# Fitting a minibinder to an AAA family ATPase

A protein surface that mixes greasy side chains with charges of both signs poses an awkward problem. A binder must cover the nonpolar parts without stranding charged groups away from water or from a partner. The target here, an AAA family ATPase from Megamonas, offered such a surface.

Target sequence: MEQSNVGKLFEGKTFNNFKILPATENAYNDCLDFCTNYIPKCRGLRLHGRYGCGKTHLAAAILNNLLKQNIPSMMIVTANLFDCIKQGFNDKEKALIATELVNKAKQVDVLILDDFGAEKDRDSNGNLKMVGSWERENLFLLINTRYENNLTTIITTNYNMQELFELFGERIMSRIAEMTISVGMKGAENYRIRLAQVV

Starting binder, 85 residues: MSDSDVSNESKLALILGLVDMLIDLIIEKYGDDPDARFDIKLDIRLEFRNGRISKVKAKLEVKGNTEDREIKKAVETITRILKRL

The predicted pose of the binder on its target:
């Protein structure tokens, strides 16, 4: 982590300094096209792929591009949003900070939720466990507020559709499915080796 | 429109979003496999009244390399959601 400030964490990541590989070229072009063709209240993106495949860089590139267009935009690591809310449970000053952050996230034209699903637990059998009730309630309120106002929402995630449905449930993920368009990151890894391991 | 009432345009957007997520999962797992084959059928029924959509229904059928556990579960999830429309 380069900075304690969320905005500074993403400041230097642009389309110009993204390393385009054959596996990421389509995702790069889709993200750039999104920015070029942006209109208020358009559908957002779901950037997904394995760790280290460039999802966060492309999301930050979107952020920086939209900000240069004077489009009110905000990028938050999803776990940090929940940590911020949790820190406010016993501290009035931190509660005000959390309230201000959540309200801005509900209202900003474009919200990018980075690392969606990273805060999850696994059960005693190693299966993905649905996230806790207070996290789901806060996330649903945020997502549903944006959904009802047709606000543009972008997520990045390491989890596929089935894993996200297990983590968050149908109510949240049906909203996400309606609000976003998939952008897949294949990464630089050999897919054939990974498919052999799954069988 | 209220939280409990979903417009027919929203239902259509949901149908397309769910299929988009499924296709993306398939590409992630099999996109570089030249022997993989998937036949995806999405049947959408639209009914109109006074120039507006009055009903949206959809049915999803997927054939091919569907032995994959995650793909099976994804298709089942989508099918369940589509039946409730």
């Amino acid at each position: 982590m380069e900075q304690s400030n969320v905005g500074k964490l993403f400041e230097g990541k642009t389309f110009n300094n993204f390393k385009i590989l054959p596996a990421t070229e389509n995702a790069y072009n889709d993200c750039l096209d999104f920015c070029t063709n942006y209109i208020p209240k358009c559908r957002g993106l779901r950037l997904h792929g394995r760790y280290g495949c460039g999802k966060t860089h492309l999301a930050a590139a979107i952020l920086n591009n939209l900000l240069k267009q004077n489009i009110p935009s905000m990028m938050i690591v999803t776990a940090n949003l929940f940590d911020c809310i949790k820190q406010g449970f016993n501290d009035k000053e931190k509660a005000l900070i959390a309230t201000e952050l959540v309200n801005k996230a509900k209202q900003v034209d474009v919200l990018i939720l980075d690392d969606f699903g990273a805060e999850k637990d696994r059960d005693s059998n190693g299966n993905l466990k649905m996230v806790g009730s207070w996290e789901r309630e806060n996330l649903f309120l945020l997502i549903n507020t944006r959904y009802e106002n047709n606000l543009t929402t972008i997520i990045t995630t390491n989890y596929n559709m089935q894993e996200l449905f297990e983590l968050f449930g149908e109510r949240i993920m049906s909203r996400i499915a309606e609000m976003t368009i998939s952008v897949g990151m294949k990464g630089a890894e050999n897919y054939r080796i990974r498919l052999a391991q799954v069988v | 429109m209220s939280d409990s009432d979903v417009s027919n345009e929203s239902k259509l957007a949901l149908i397309l979003g769910l299929v988009d997520m499924l296709i993306d999962l398939i590409i992630e797992k099999y996109g570089d496999d030249p022997d993989a084959r998937f036949d995806i059928k999405l049947d959408i029924r639209l009914e109109f009244r006074n120039g507006r959509i009055s009903k949206v229904k959809a049915k999803l059928e997927v054939k091919g390399n569907t032995e994959d556990r995650e793909i099976k579960k994804a298709v089942e999830t989508i099918t369940r959601i589509l039946k409730r429309l």

All structures and binding effects below were model predictions, and experiments might tell a different story.

The binder met the target mainly through two helices. Helix 1 ran past target E178, S174, A177, R46 and H48, while helix 2 lay against the target stretch from N160 to E170. A script chose the swaps, all in the binder. Each variant was built on and compared with the baseline, the best design up to that point.

## The two ends of helix 1 and the adjoining surface

The first variant combined S10A and D68N. Binder S10 had hydrogen-bonded to target E178, while D68 lay in a loop with no steady contact. The result was a predicted loss. A10 packed against target S174 and reached E178 through its backbone, and N68 stayed clear of the target. The binder shifted, gaining contacts near its N-terminus but losing the salt bridge from its D20 to target R46 and the packing of its L18 on target A177. Removing the serine hydroxyl may have let the helix slide.

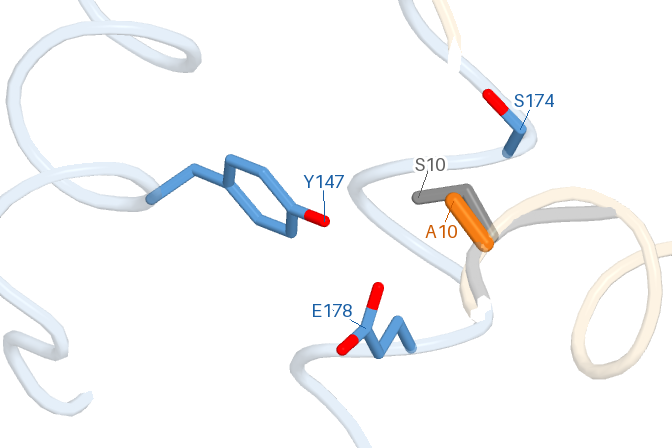
Overlay of S10A near target Y147, S174 and E178, with the old side chain gray, the new one orange and target residues blue. Throughout, dashed lines are the polar contacts of just the one model drawn; the text goes by what most predictions agree on, which may be fewer bonds.

Next came D20I with R84K. Binder D20 had formed a salt bridge with target R46 and hydrogen bonds with S182; R84, on helix 2, had paired with target E170. A large predicted loss followed, with no reliable binding arrangement. Lysine kept the positive charge, whereas isoleucine could supply neither charge nor side-chain hydrogen bonds, making D20I the likelier cause.

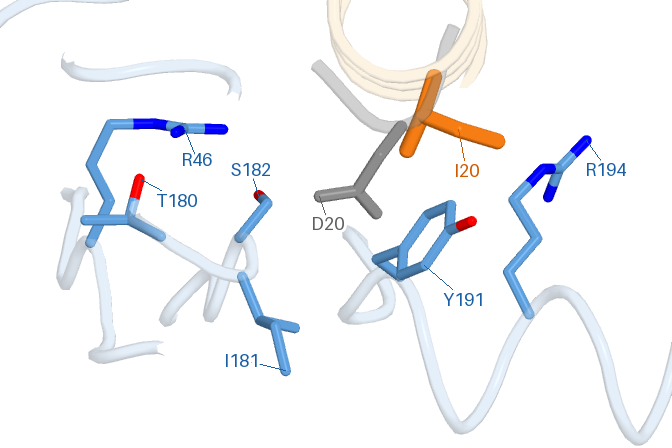
D20I beside target R46, I181 and S182.

G17H, E28F and I81R were tried together. Binder G17 had only grazed target R46 and A177, E28 had brushed target H48 and N160, and I81 had packed against target F165. This produced a large predicted loss, and the binder could not be placed with confidence. Histidine may have crowded the space that glycine left open, or arginine may have suited the aromatic contact poorly.

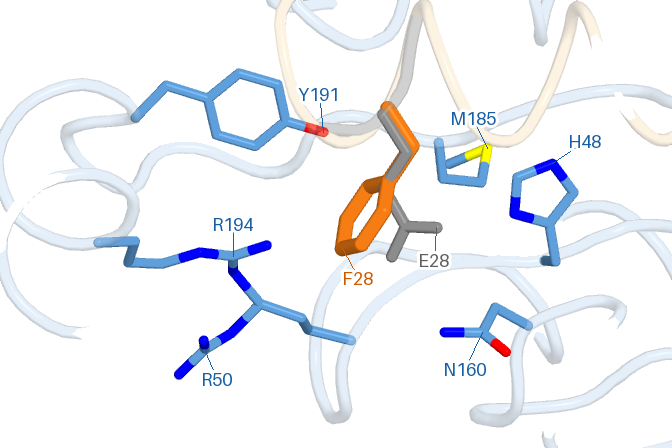
Overlay of E28F near target H48, R50 and N160.

## Around target A177 and F165

L18Q changed a helix 1 leucine that had rested on target A177, and its companion D32G changed a loop aspartate paired with target K186. The pair brought a large predicted loss and left the binding position uncertain. Either a polar amide on a nonpolar surface or the missing salt bridge could have been responsible.

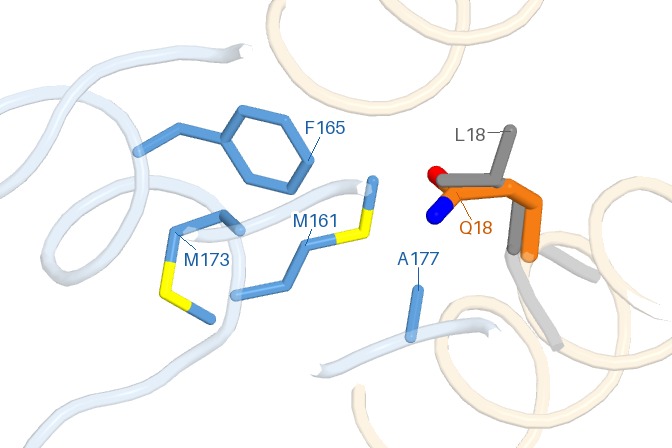
Overlay of L18Q among target M161, F165 and A177.

Another variant carried L14E, M21Y and Y30Q. Binder L14 had packed on target S174, M21 had nestled among target R46, M161, F165 and A177, and Y30 had made no lasting contact. The predicted loss was large, with no dependable complex. Glutamate probably cost nonpolar packing, and a rigid tyrosine ring may not have fitted where flexible methionine did.

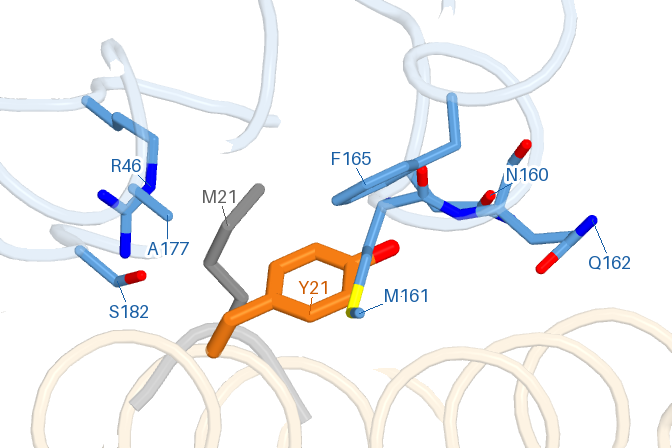
Overlay of M21Y among target R46, M161, F165 and A177.

On helix 2, K73L was paired with I81K. Binder K73 had lain against target Q162 and formed a salt bridge with E166, while I81 had covered target F165. Here the outcome was a large predicted loss, without a trustworthy placement. The swaps removed an ion pair and put a charge at a hydrophobic contact, and either could have hurt.

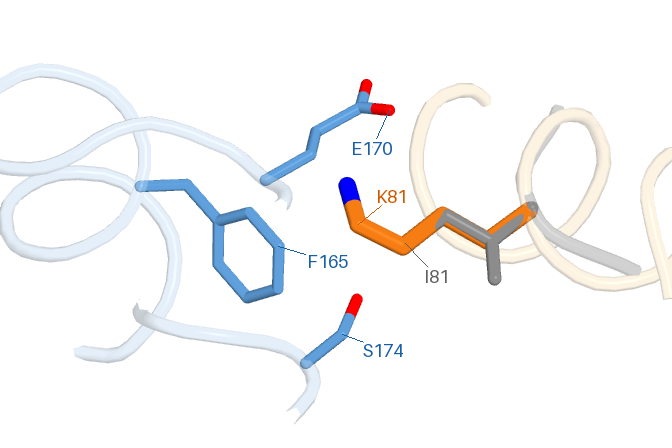
Overlay of I81K near target F165, E170 and S174.

L18K and I81N together altered the binder's contacts with target A177 and F165, respectively. They gave a large predicted loss and no convincing complex. Both replaced a hydrocarbon side chain with one that prefers water, so the likely cost was poorer burial of this nonpolar patch.

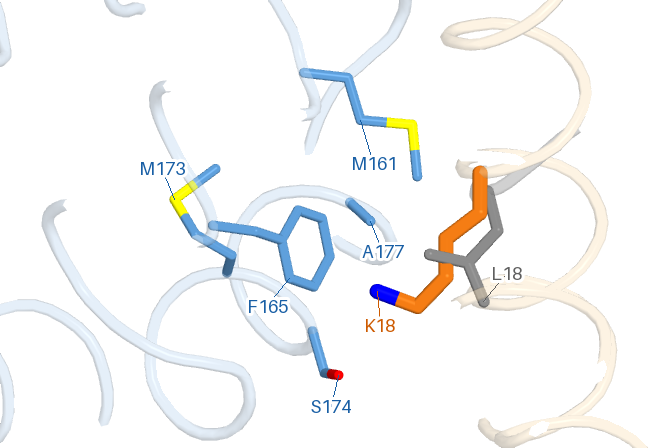
Overlay of L18K near target M161, F165 and A177.

## The target strands and the N160 region

D20E was combined with E70Q. Binder D20 had engaged target R46 and S182, while E70 had hydrogen-bonded to target N160 but sat close to the like charge of E163. This variant earned a predicted gain and became the baseline. E20 kept the R46 salt bridge and the bond to the S182 backbone, and added packing on target I181. Q70 kept the N160 bond and packed on target Q162. As the binder shifted, its D24 also paired with target R46. The longer acid and the relief of repulsion were both plausible contributors.

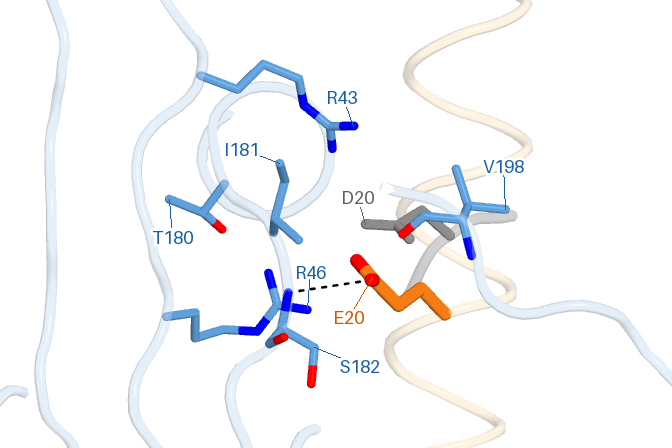
D20E beside target R46, I181 and S182.

On this baseline, M21W was tested with R37E. Binder M21 had packed on target R46, M161 and A177; the loop residue R37 had no regular partner. A predicted loss resulted. The binder adopted a different pose, with W21 against target N160 and Q162 and E37 still out of contact. The indole was probably too bulky for the space methionine had filled.

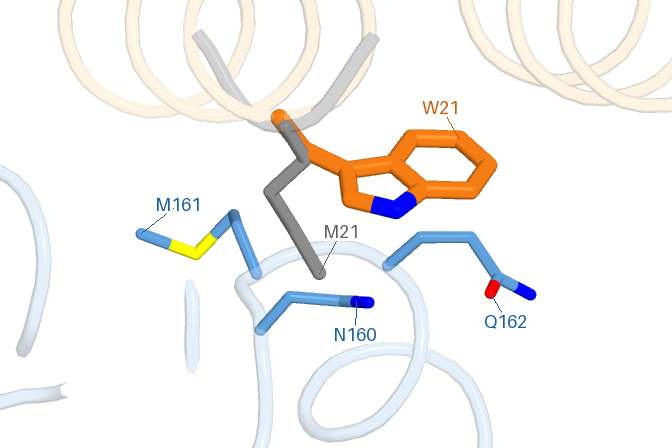
Overlay of M21W near target N160, M161 and Q162.

The next swaps were L25T, E28W and I78L. Binder L25 had packed on target N160, E28 had bonded to target N160 and paired with R50, and I78 had rested on target M161. Together they yielded a predicted loss. T25 still touched N160 and bonded to the M161 backbone, while W28 spread over target G49, R50 and N158. However, L78 only skimmed M161, and binder A74 no longer packed on it. The new contacts apparently did not repay the lost salt bridge and looser cover of M161.

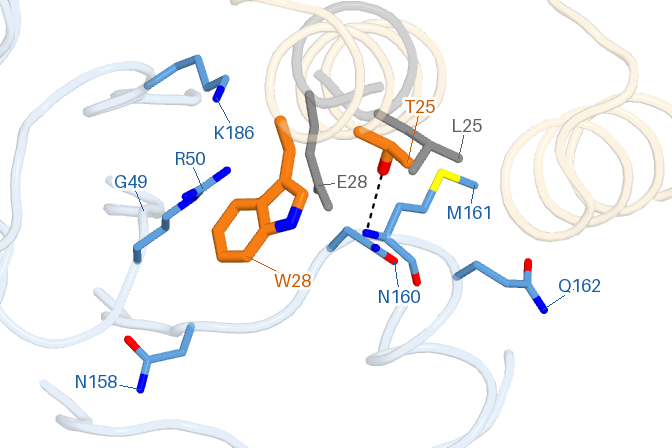
E28W and L25T near target R50, N158, N160 and M161.

M21I, L25M and K73Q changed binder residues that had packed, respectively, on the target's R46, M161 and A177 cluster, on N160 and on Q162. The variant suffered a large predicted loss, with no well-defined binding mode. Isoleucine branches close to the backbone and may have lacked methionine's reach. With the aromatic swaps at 21, this suggested that shape mattered as well as hydrophobicity, although none was tested alone.

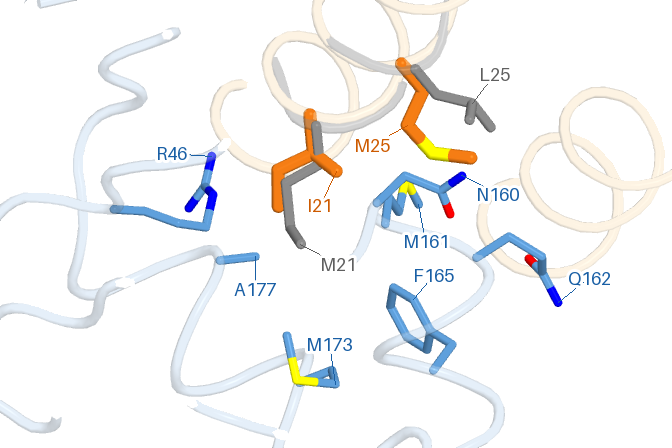
Overlay of M21I and L25M near target R46, N160, M161 and A177.

## Around target S174 and E178

D3E, at a binder loop position with no steady contact, accompanied L14N, where leucine had packed on target S174. The outcome was a large predicted loss. E3 remained unengaged, while N14 hydrogen-bonded to the side chain and backbone of S174 and packed on target E178. Binder A74 lost its contact with target M161. New hydrogen bonds need not pay, because polar groups must first give up water, and leucine's packing may have been worth more.

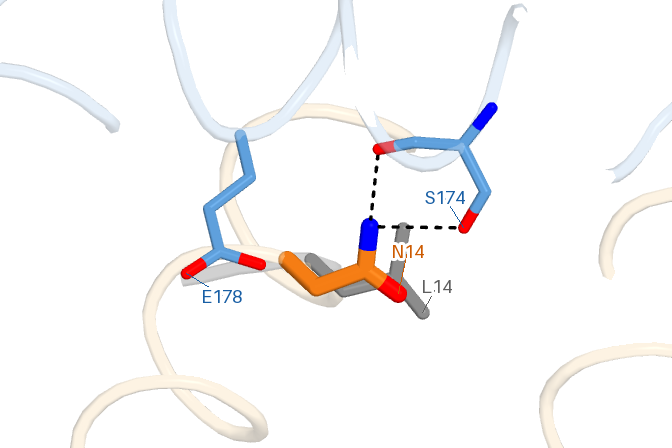
L14N beside target S174 and E178.

A13R came with A74S. Binder A13 had touched target E178, and A74 had packed on target M161 with a backbone hydrogen bond to Q162. The pair delivered a predicted gain and was carried forward as the baseline. In a shifted pose, R13 formed a salt bridge with E178 and packed on it and on target Q197. S74 still rested on M161, without the Q162 bond. The new ion pair offered the simplest explanation, though serine may have contributed.

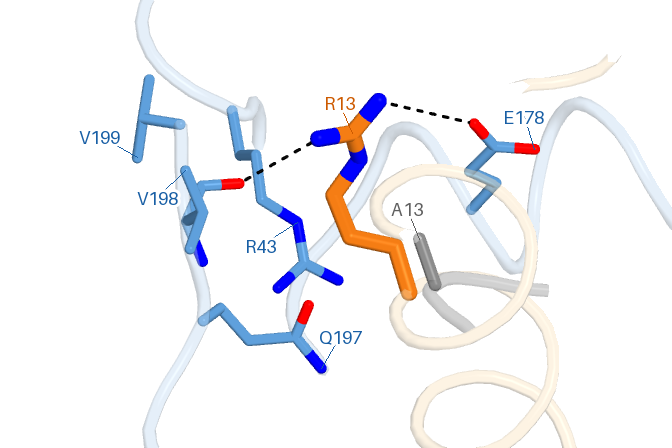
A13R near target E178 and Q197.

R13E and L14F then changed the binder arginine paired with target E178 and the leucine lying on target S174. A large predicted loss ensued, and no reliable pose emerged. Glutamate would have faced a like charge, and phenylalanine may have been too broad for leucine's place.

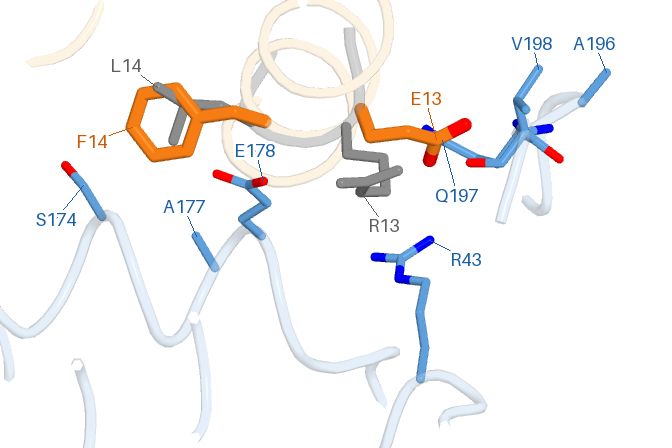
Overlay of R13E and L14F near target S174, A177 and E178.

R13M was joined by G17Y. Binder R13 had engaged target E178 and Q197, while G17 had made only glancing contact with target R46 and A177. This meant a large predicted loss, with the binder's placement unresolved. Methionine could not keep the salt bridge, and tyrosine, like histidine earlier, may have held the helix away from the target.

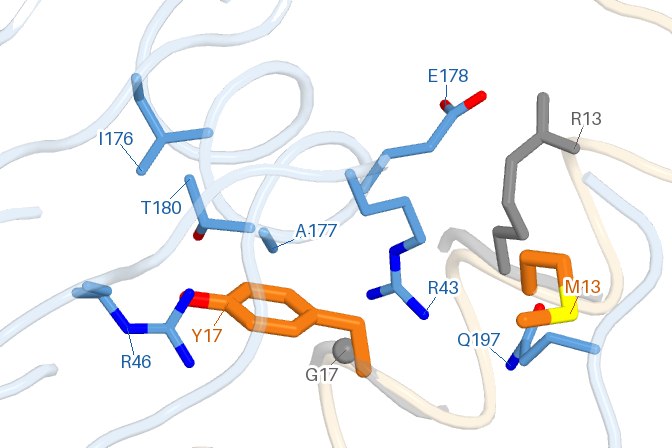
Overlay of R13M and G17Y near target R46, A177 and E178.

## From target H48 to the K186 loop

D24L was tested with I81T. Binder D24 had paired with target R46 and hydrogen-bonded to H48 and S182; I81 had packed on target F165 and E170. The combination incurred a large predicted loss and gave no credible complex. Leucine could not sustain the polar network, and threonine offered less nonpolar surface, so both were suspects.

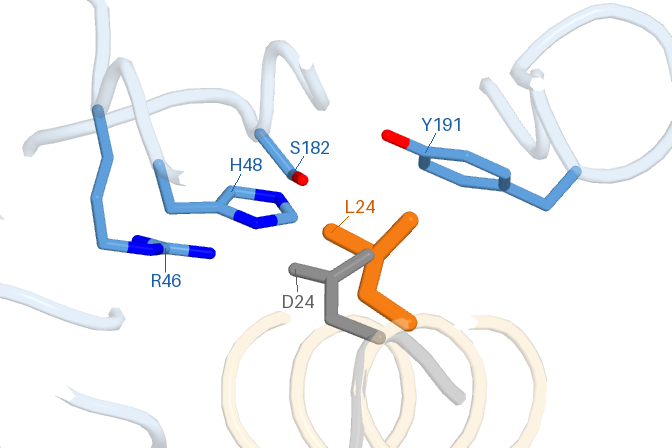
Overlay of D24L among target R46, H48 and S182.

V6R, I27Y and K72Q made up another variant. Binder I27 had packed on target Y191, while V6 and K72 had no persistent contacts. It achieved a predicted gain and became the baseline. R6 bonded to target Y147 and paired with E178, despite lying near the positive R175. Y27 packed on target K186 and E189 and bonded to the E189 backbone, while Q72 stayed unengaged. Binder L18 gained packing on target F165, and E28 lost its packing on target N160. Longer side chains finding polar partners at both ends of helix 1 probably helped, but their shares could not be separated.

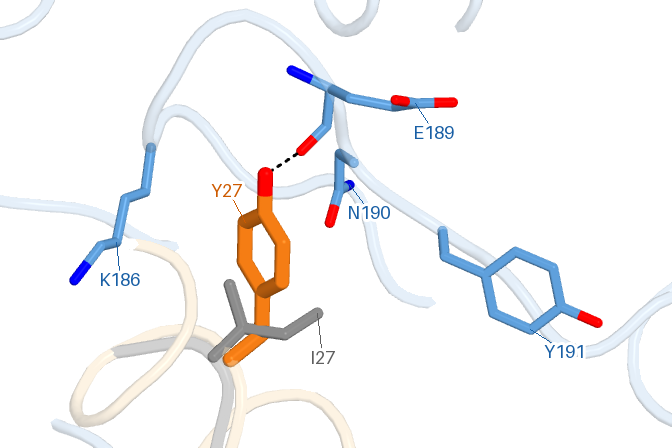
I27Y near target K186, E189 and Y191.

## What the target asked of a binder

The best design carried V6R, A13R, D20E, I27Y, E70Q, K72Q and A74S. It showed a large predicted gain over the start, and its interface was modelled with confidence.

Final sequence: MSDSDRSNESKLRLILGLVEMLIDLIYEKYGDDPDARFDIKLDIRLEFRNGRISKVKAKLEVKGNTEDRQIQKSVETITRILKRL

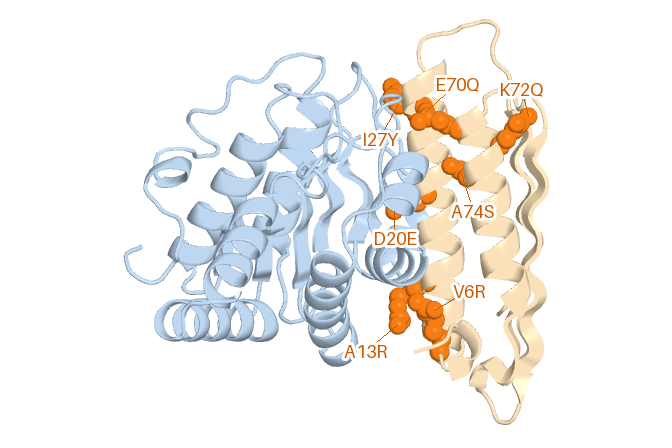
The whole final complex, with the target pale blue, the binder pale orange and the side chains that differ from the start shown as orange spheres.

Because swaps always came in groups, the lessons for single positions remained inferences. The predictions favored a nonpolar center, with binder L18, M21, I78 and I81 covering target M161, F165 and A177, flanked by L14 on target S174 and L25 on target N160. Every variant that put a polar side chain at 14, 18 or 81, replaced M21 or added a ring at G17 gave a predicted loss.

Around that center, the predictions favored matched polar partners. Binder acids at 20 and 24 faced target R46 and S182, while R6, S10 and R13 surrounded target E178. Binder R80 and R84 paired with target E170, neutral Q70 bonded to target N160 without repelling E163, and Y27 reached the target loop at K186 and E189. The changes to avoid, by these predictions, were trading the acids at 20, 24 or 28 for hydrophobic side chains, giving up the positive charge at 13, and sacrificing well-fitted packing for extra hydrogen bonds.